Mutating a minibinder against a bacterial metallo-hydrolase

A phenylalanine, its aromatic ring set in a loop just ahead of a beta strand, marks the site we study here. It belongs to our target, an M20/M25/M40 family metallo-hydrolase from Lactobacillaceae, whose sequence here may cover only one domain. All structures and outcomes below are computed, and none has been confirmed by experiment.

Target sequence: MDKQRQIKLLQDLIKIETIDDHEKQVVDYLEKLFAPYGERVRFTRVPYQEDRQSVVISIGPTNGDFTLGFSGHMDVVNLGDRSAWKDDPFSGKLYDNDSKIYGRGTTDMKSGLAGMIGTFLTLLDENVVLKGELRLLATVGEGVSRSLCK

Starting binder, 93 residues: DEDEDEPILQFIFTKKDDEIEVSIDEDGDLKMKVKMDSPNNKFVDMLKKIFGALQKLVNGDDDDFTLDEDVDDQQEFYKAVIDFIKEANDDRQ

Backbone model:
Amino acid sequence: MDKQRQIKLLQDLIKIETIDDHEKQVVDYLEKLFAPYGERVRFTRVPYQEDRQSVVISIGPTNGDFTLGFSGHMDVVNLGDRSAWKDDPFSGKLYDNDSKIYGRGTTDMKSGLAGMIGTFLTLLDENVVLKGELRLLATVGEGVSRSLCK
Amino acid sequence: DEDEDEPILQFIFTKKDDEIEVSIDEDGDLKMKVKMDSPNNKFVDMLKKIFGALQKLVNGDDDDFTLDEDVDDQQEFYKAVIDFIKEANDDRQ
């Protein structure tokens, strides 16, 4: 995956304000992102509350040689004192001479989530042959079900 | 004790009767649990590389993503996962 696409992906995730709410908007974004790949992607929504959903995104054969599950959360922690922020905490703006991306949840854990999503997109775009199943569980909250990753 | 800290990130790899679980806990510490019938650590070593790259991405400052270092860490992550998949596809261990 090229660098510009990586940056855009992270910025798009940061702009969705998932402070213990609105994770469905991340799921909606991901559905659009994976839609061009059609039936190669299995996309399963897991409802939790109004406007809050988890999602399981799968590629590769379900009866194949292996399963590799990834999991991580979509929500971010509360901003604390908003007046202490230099700029909009959900802007995803480039700053410091375009060397940094600004926003809540960059390290915990939208950058890691972007890495997982980007991996799936790269495998799809490069038409990598999969003999096993890859699953991405993007969750609401930090409680990750081990059974969903298997 | 499996029911203590809930991980912020988790990988679970299953092939035949073998299982490898890698996770990062709330403190940013790596945990690995391996259930294998034979002493083959090739997948363990490859998962450590994947997880090392991911750990760098999630251990930085909460509000900044540094393009020089963190994009390189994402590229390292992509390469490590792709290499793992190629090995998992063809492995006859």

That phenylalanine is the target's F66. In the starting model, the binder's first strand pairs with the target strand from T67 to S71. The binder's second helix runs from the target's N-terminus across G115 and T119 toward F66, and a long binder loop follows target residues S99 to T107. Mutations always refer to the binder, and each design is compared with the baseline, the best design up to that point.

Carrying F77H+I82A, the binder is predicted to match the baseline. In the second helix, H77 leaves the target's G115 and M116 for G112, while A82 only grazes T119. The pose shifts, so new loop contacts may offset what is lost. We keep the starting design.

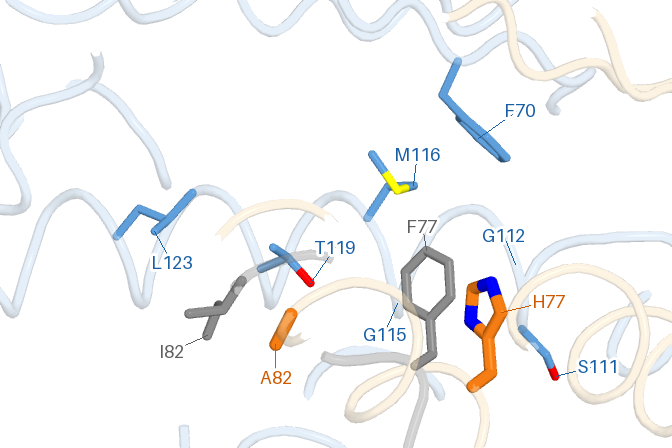
F77H+I82A near target G112, G115, M116 and T119, with old side chains gray, new ones orange and target residues blue. Here and below, any dashes link polar atoms that lie close in one sampled model; the text counts only contacts that most of the models share.

When you put E6Y+F11K into the binder, predicted affinity falls. Loop residue 6 loses the target's G143, strand residue 11 loses F70, and the pose shifts, breaking backbone hydrogen bonds to target G69 and S71. A charged lysine probably suits the nonpolar surface at F70 poorly, though the tyrosine may share the blame.

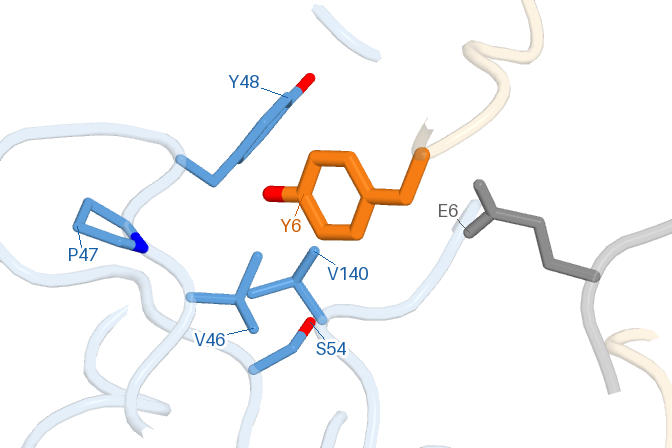
E6Y near target V46, P47, Y48, S54 and V140, with the old binder laid onto the new pose.

D64G+Q74E helps binding in the model. In the long loop, glycine gives up the aspartate's hydrogen bonds to target Y95 and T106. In the second helix, E74 keeps a hydrogen bond to target Q6 and trades the backbone of S111 for that of G115, while binder V71 gains a backbone hydrogen bond to Q6. A more flexible loop may let the helix settle, but we cannot separate the mutations. Both enter the baseline.

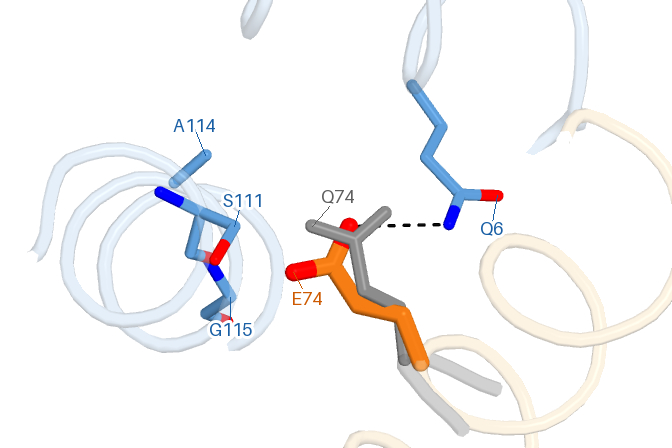
Q74E with target Q6, S111, A114 and G115.

With E19W+V58Q, the predicted interaction is about as strong as the baseline's. The second strand loses its salt bridges to target R146, and W19 finds no lasting partner. Q58, in the first helix, merely brushes target T107 to M109. Those salt bridges seem dispensable, and the baseline stands.

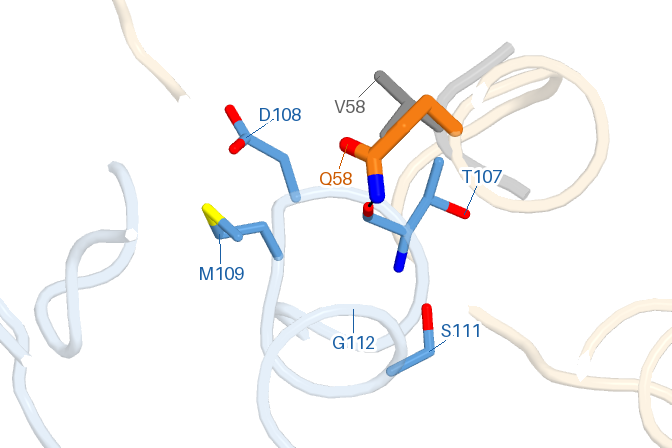
V58Q beside target T107, D108, M109, S111 and G112.

Put Q75K+I85P into the binder and predicted affinity falls sharply, with no reliable placement on the target. Q75 had hydrogen-bonded to target M1 and Q6, and I85 had rested against F66 and L134. Proline lacks the amide hydrogen a helix needs, and lysine would bring positive charge near target K3. Either could be responsible, but there are no new contacts to read.

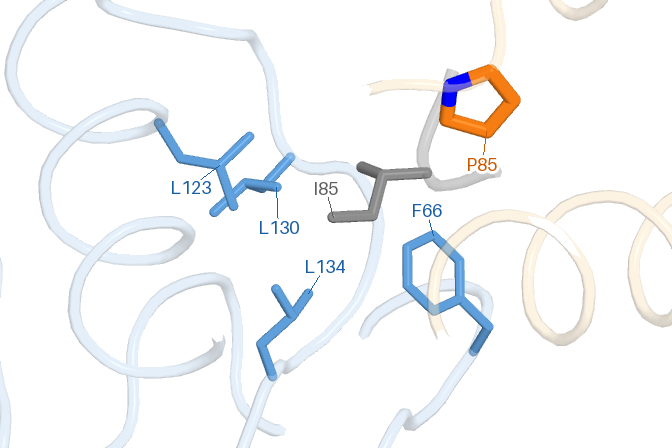
I85P near target F66, L123, L130 and L134, with the variant laid onto the earlier design's pose.

D3K+F77T neither helps nor hurts predicted binding. Residue 3, in the binder's tail, has no stable contact either way, and T77 loses the ring's hold on target G115 and M116. As with histidine earlier, the interface appears to manage without this phenylalanine. Neither mutation is kept.

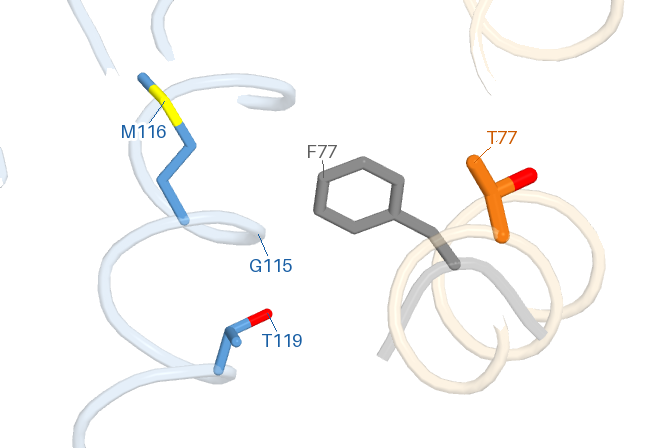
F77T with target G115, M116 and T119.

Carrying G64Q+A88L, the binder forms a weaker predicted interaction than the baseline. Q64 restores the aspartate's old contacts with target Y95, K100 and T106, and L88 meets F66 as alanine did. Meanwhile, binder V71 and Y78 lose packing against target Q6. Extra loop contacts may come at the helix's expense, or leucine may crowd F66.

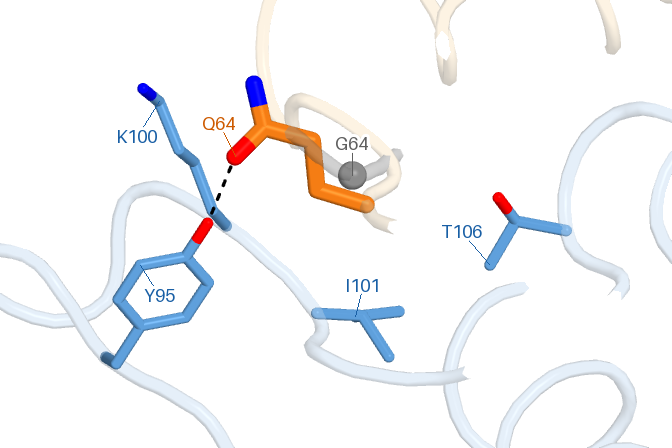
G64Q with target Y95, K100, I101 and T106.

When you introduce F13A+A88E, predicted affinity drops. The first strand's F13 had covered target F66 and L68, whereas alanine scarcely reaches L68, and binder K15 loses F66 too. E88 still touches F66 but sets a charge beside its ring. Both mutations plausibly leave this hydrophobic patch less well covered.

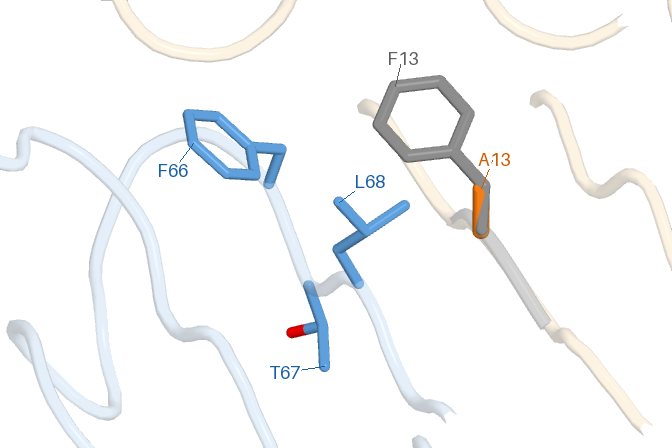
F13A with target F66, T67 and L68.

E26K+L67F leaves modelled binding about where it was. K26 removes a like-charge approach to target E142 without gaining a partner. In the long loop, F67 abandons target I7, L94, S99 and I101 for W85 and R104, with backbone hydrogen bonds to G103 and T106. The loop apparently has another, comparable way to lie, and the baseline is unchanged.

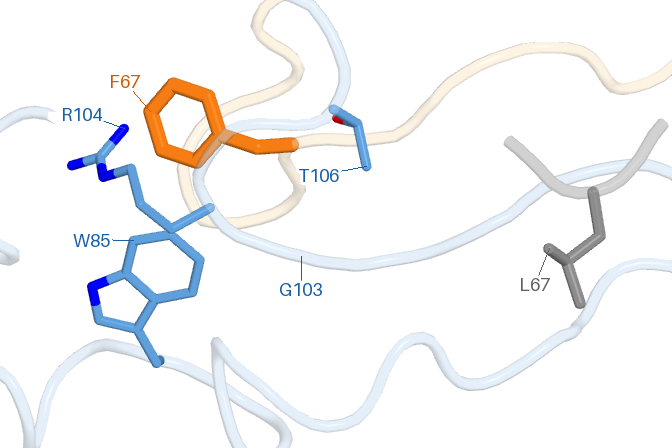
L67F with target W85, G103, R104 and T106, the old binder laid onto the new pose.

Carrying F11A+T66S, the binder is predicted to interact more strongly than the baseline. A11 still touches target F70, and F51 from the binder's first helix now reaches that ring as well. In the long loop, S66 only skims target K100, which threonine had leaned on. Alanine may make room for F51 while staying nonpolar, unlike the earlier lysine, though serine could also contribute. This design becomes the baseline.

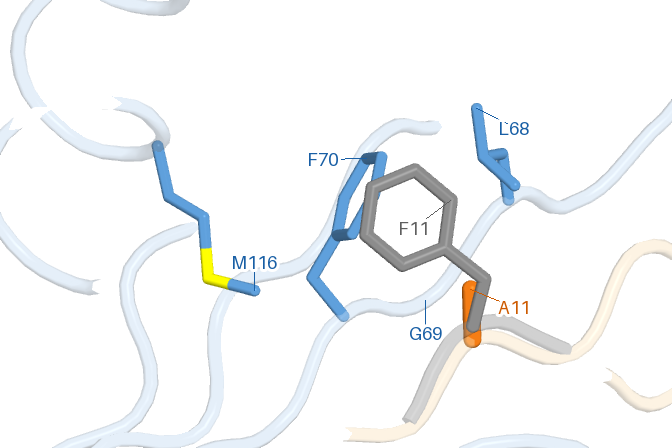
F11A with target L68, G69, F70 and M116.

With I85L+A88Y in the binder, predicted affinity falls. L85 adds target L123 and L130 to its partners, and Y88 hydrogen-bonds to D65 while lying against F66 and K131. However, binder K15 loses target F66, and binder N89 loses its hydrogen bond to the K131 backbone. Added bulk may displace the helix end, so more contacts need not mean a better fit.

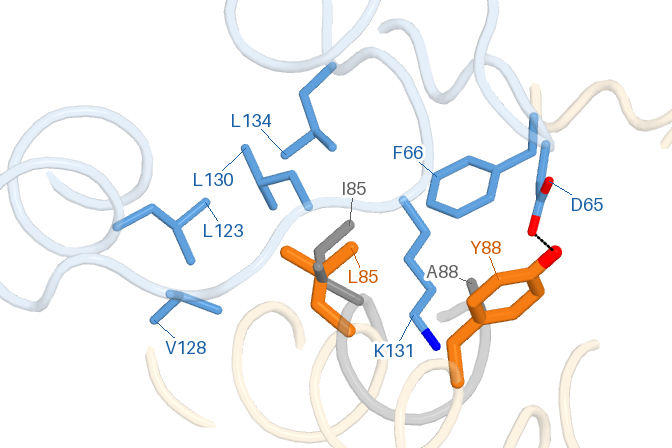
I85L+A88Y among target D65, F66, L123, L130, K131 and L134.

L57V+D63P has no clear effect on predicted binding. Residue 57, in the first helix, stays on the fringe near target S111. P63 nestles against target W85 and Y102 and makes backbone hydrogen bonds to G103 and T106, where aspartate had made only glancing contact. The contacts do not explain the lack of gain, and we set the design aside.

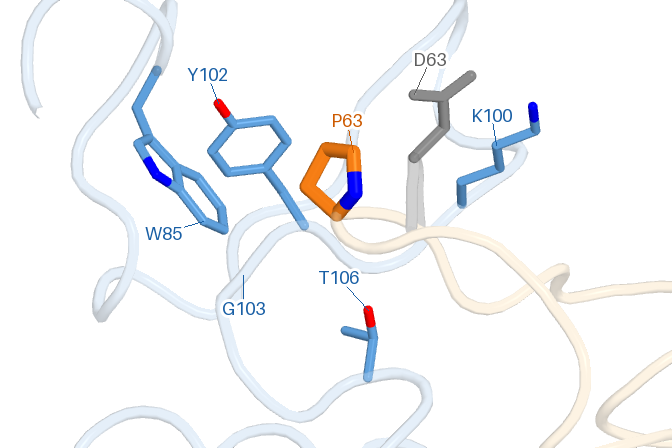
D63P with target W85, K100, Y102, G103 and T106.

Carrying E4D+D63E, the binder again matches the baseline in the model. Both swaps preserve charge. Residue 4 has no persistent partner, and E63 remains loosely beside target I101 and Y102, so there is little to gain and nothing is carried forward.

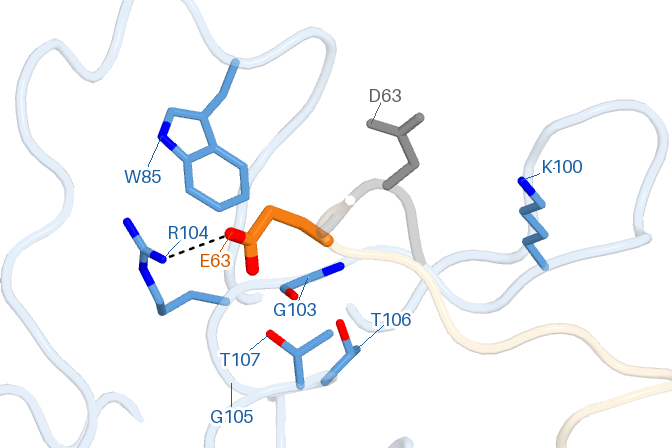
D63E near target W85, K100 and G103 to T107.

When you put in E6D+I8T, predicted affinity holds and the baseline stays. D6 moves from target G143 to the like-charged E142, while T8, on the first strand, settles against M109. A small repulsion and a small packing gain may cancel.

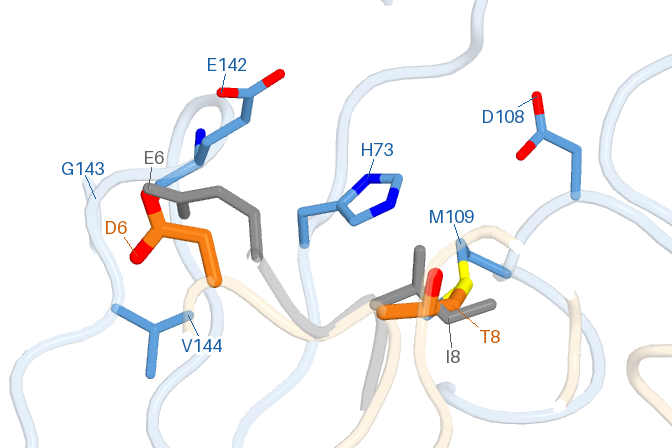
E6D+I8T near target H73, D108, M109, E142 and G143.

P7V+F51I is predicted to neither help nor hurt, and is not kept. V7 loses a faint touch on target V144, and I51 no longer reaches F70. Binder I50 takes over at that ring, suggesting that the first helix can cover it in more than one way.

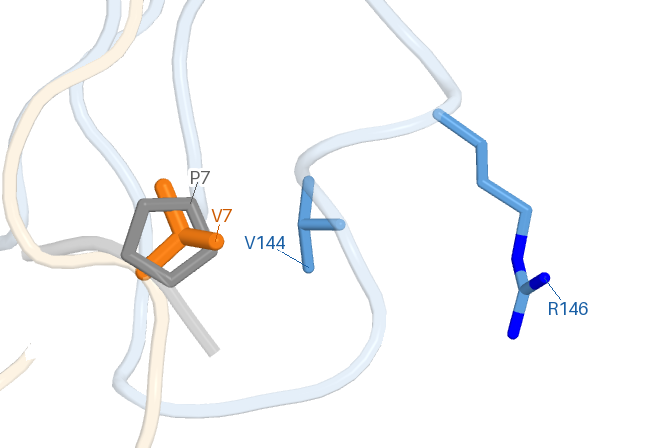
P7V near target V144 and R146.

Carrying I8L+N89L, the binder forms a far weaker predicted interaction than the baseline. Residue 8 remains a marginal contact. At the end of the second helix, L89 lies against target L130 and K131 but cannot make the asparagine's hydrogen bonds to the backbone of V129 and K131. Losing that polar anchor is the likelier cause, although it is not tested alone.

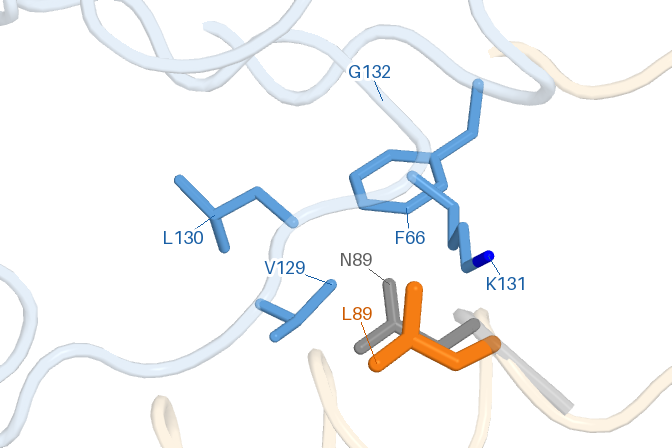
N89L with target F66 and V129 to G132.

Put F13L+F84Q into the binder and predicted affinity drops steeply. L13 keeps target L68 but misses F66, Q84 in the second helix loses L68, and binder I85 slips off F66. The two phenylalanines probably seal this patch together, from strand and helix, which a shorter side chain and a polar one cannot do.

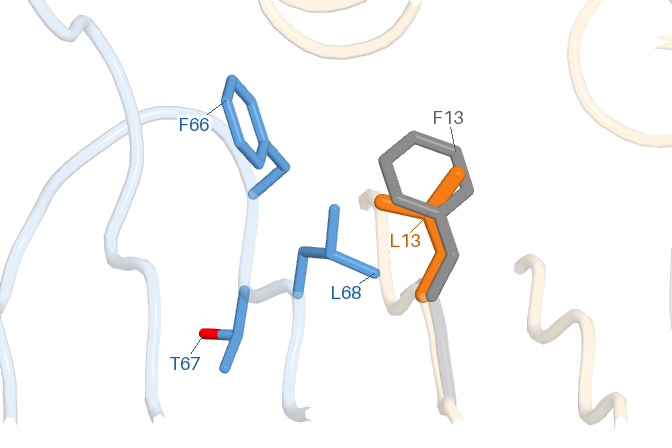
F13L with target F66, T67 and L68.

F13W+L54T hurts binding in the model. Tryptophan keeps target L68 but, despite its size, loses F66. T54, in the first helix, gives up a light touch on target G112 and M116. Every replacement at position 13 loses F66, which suggests that shape matters here as well as hydrophobicity, though each comes with another mutation.

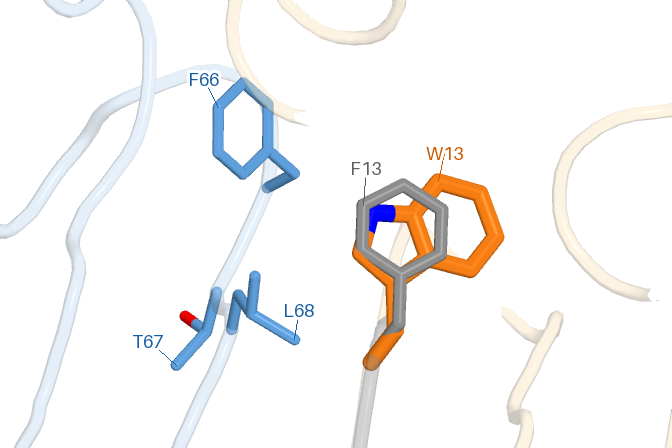
F13W with target F66, T67 and L68.

The best design overall carries F11A+D64G+T66S+Q74E. Its predicted binding is far better than that of the start, and its interface is modelled with confidence.

Final sequence: DEDEDEPILQAIFTKKDDEIEVSIDEDGDLKMKVKMDSPNNKFVDMLKKIFGALQKLVNGDDDGFSLDEDVDDEQEFYKAVIDFIKEANDDRQ

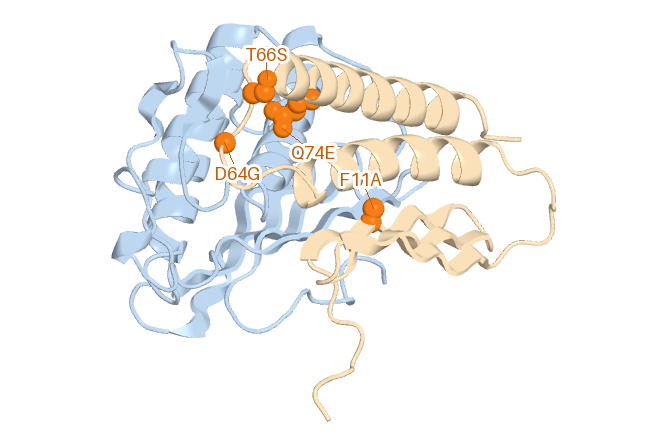
The final complex, with the target pale blue, the binder pale orange and side chains that differ from the start as orange spheres.

What does this target want? The predictions favor a binder strand paired through residues 10, 12 and 14 with the target's S71, G69 and T67, and close hydrophobic cover of target F66 and L68 by binder F13, F84, I85 and a small A88. They favor a small nonpolar residue at binder position 11, facing target F70. The second helix is best anchored at both ends, with E74 and Q75 hydrogen-bonding to target Q6 and N89 to the backbone of V129 and K131, while Y78 and V81 pack between. In the long loop, the favored design has small residues at 64 and 66, with F65 and L67 against target I101.

Since mutations come in pairs, these preferences are inferences. The binder's tail, positions 63 and 77, and the salt bridges to target R146 appear forgiving. The predictions argue against charge at position 11, replacing F13, a polar residue at 84, proline within the second helix, bulk at 88, and trading the hydrogen bonds of N89 for hydrophobic contact.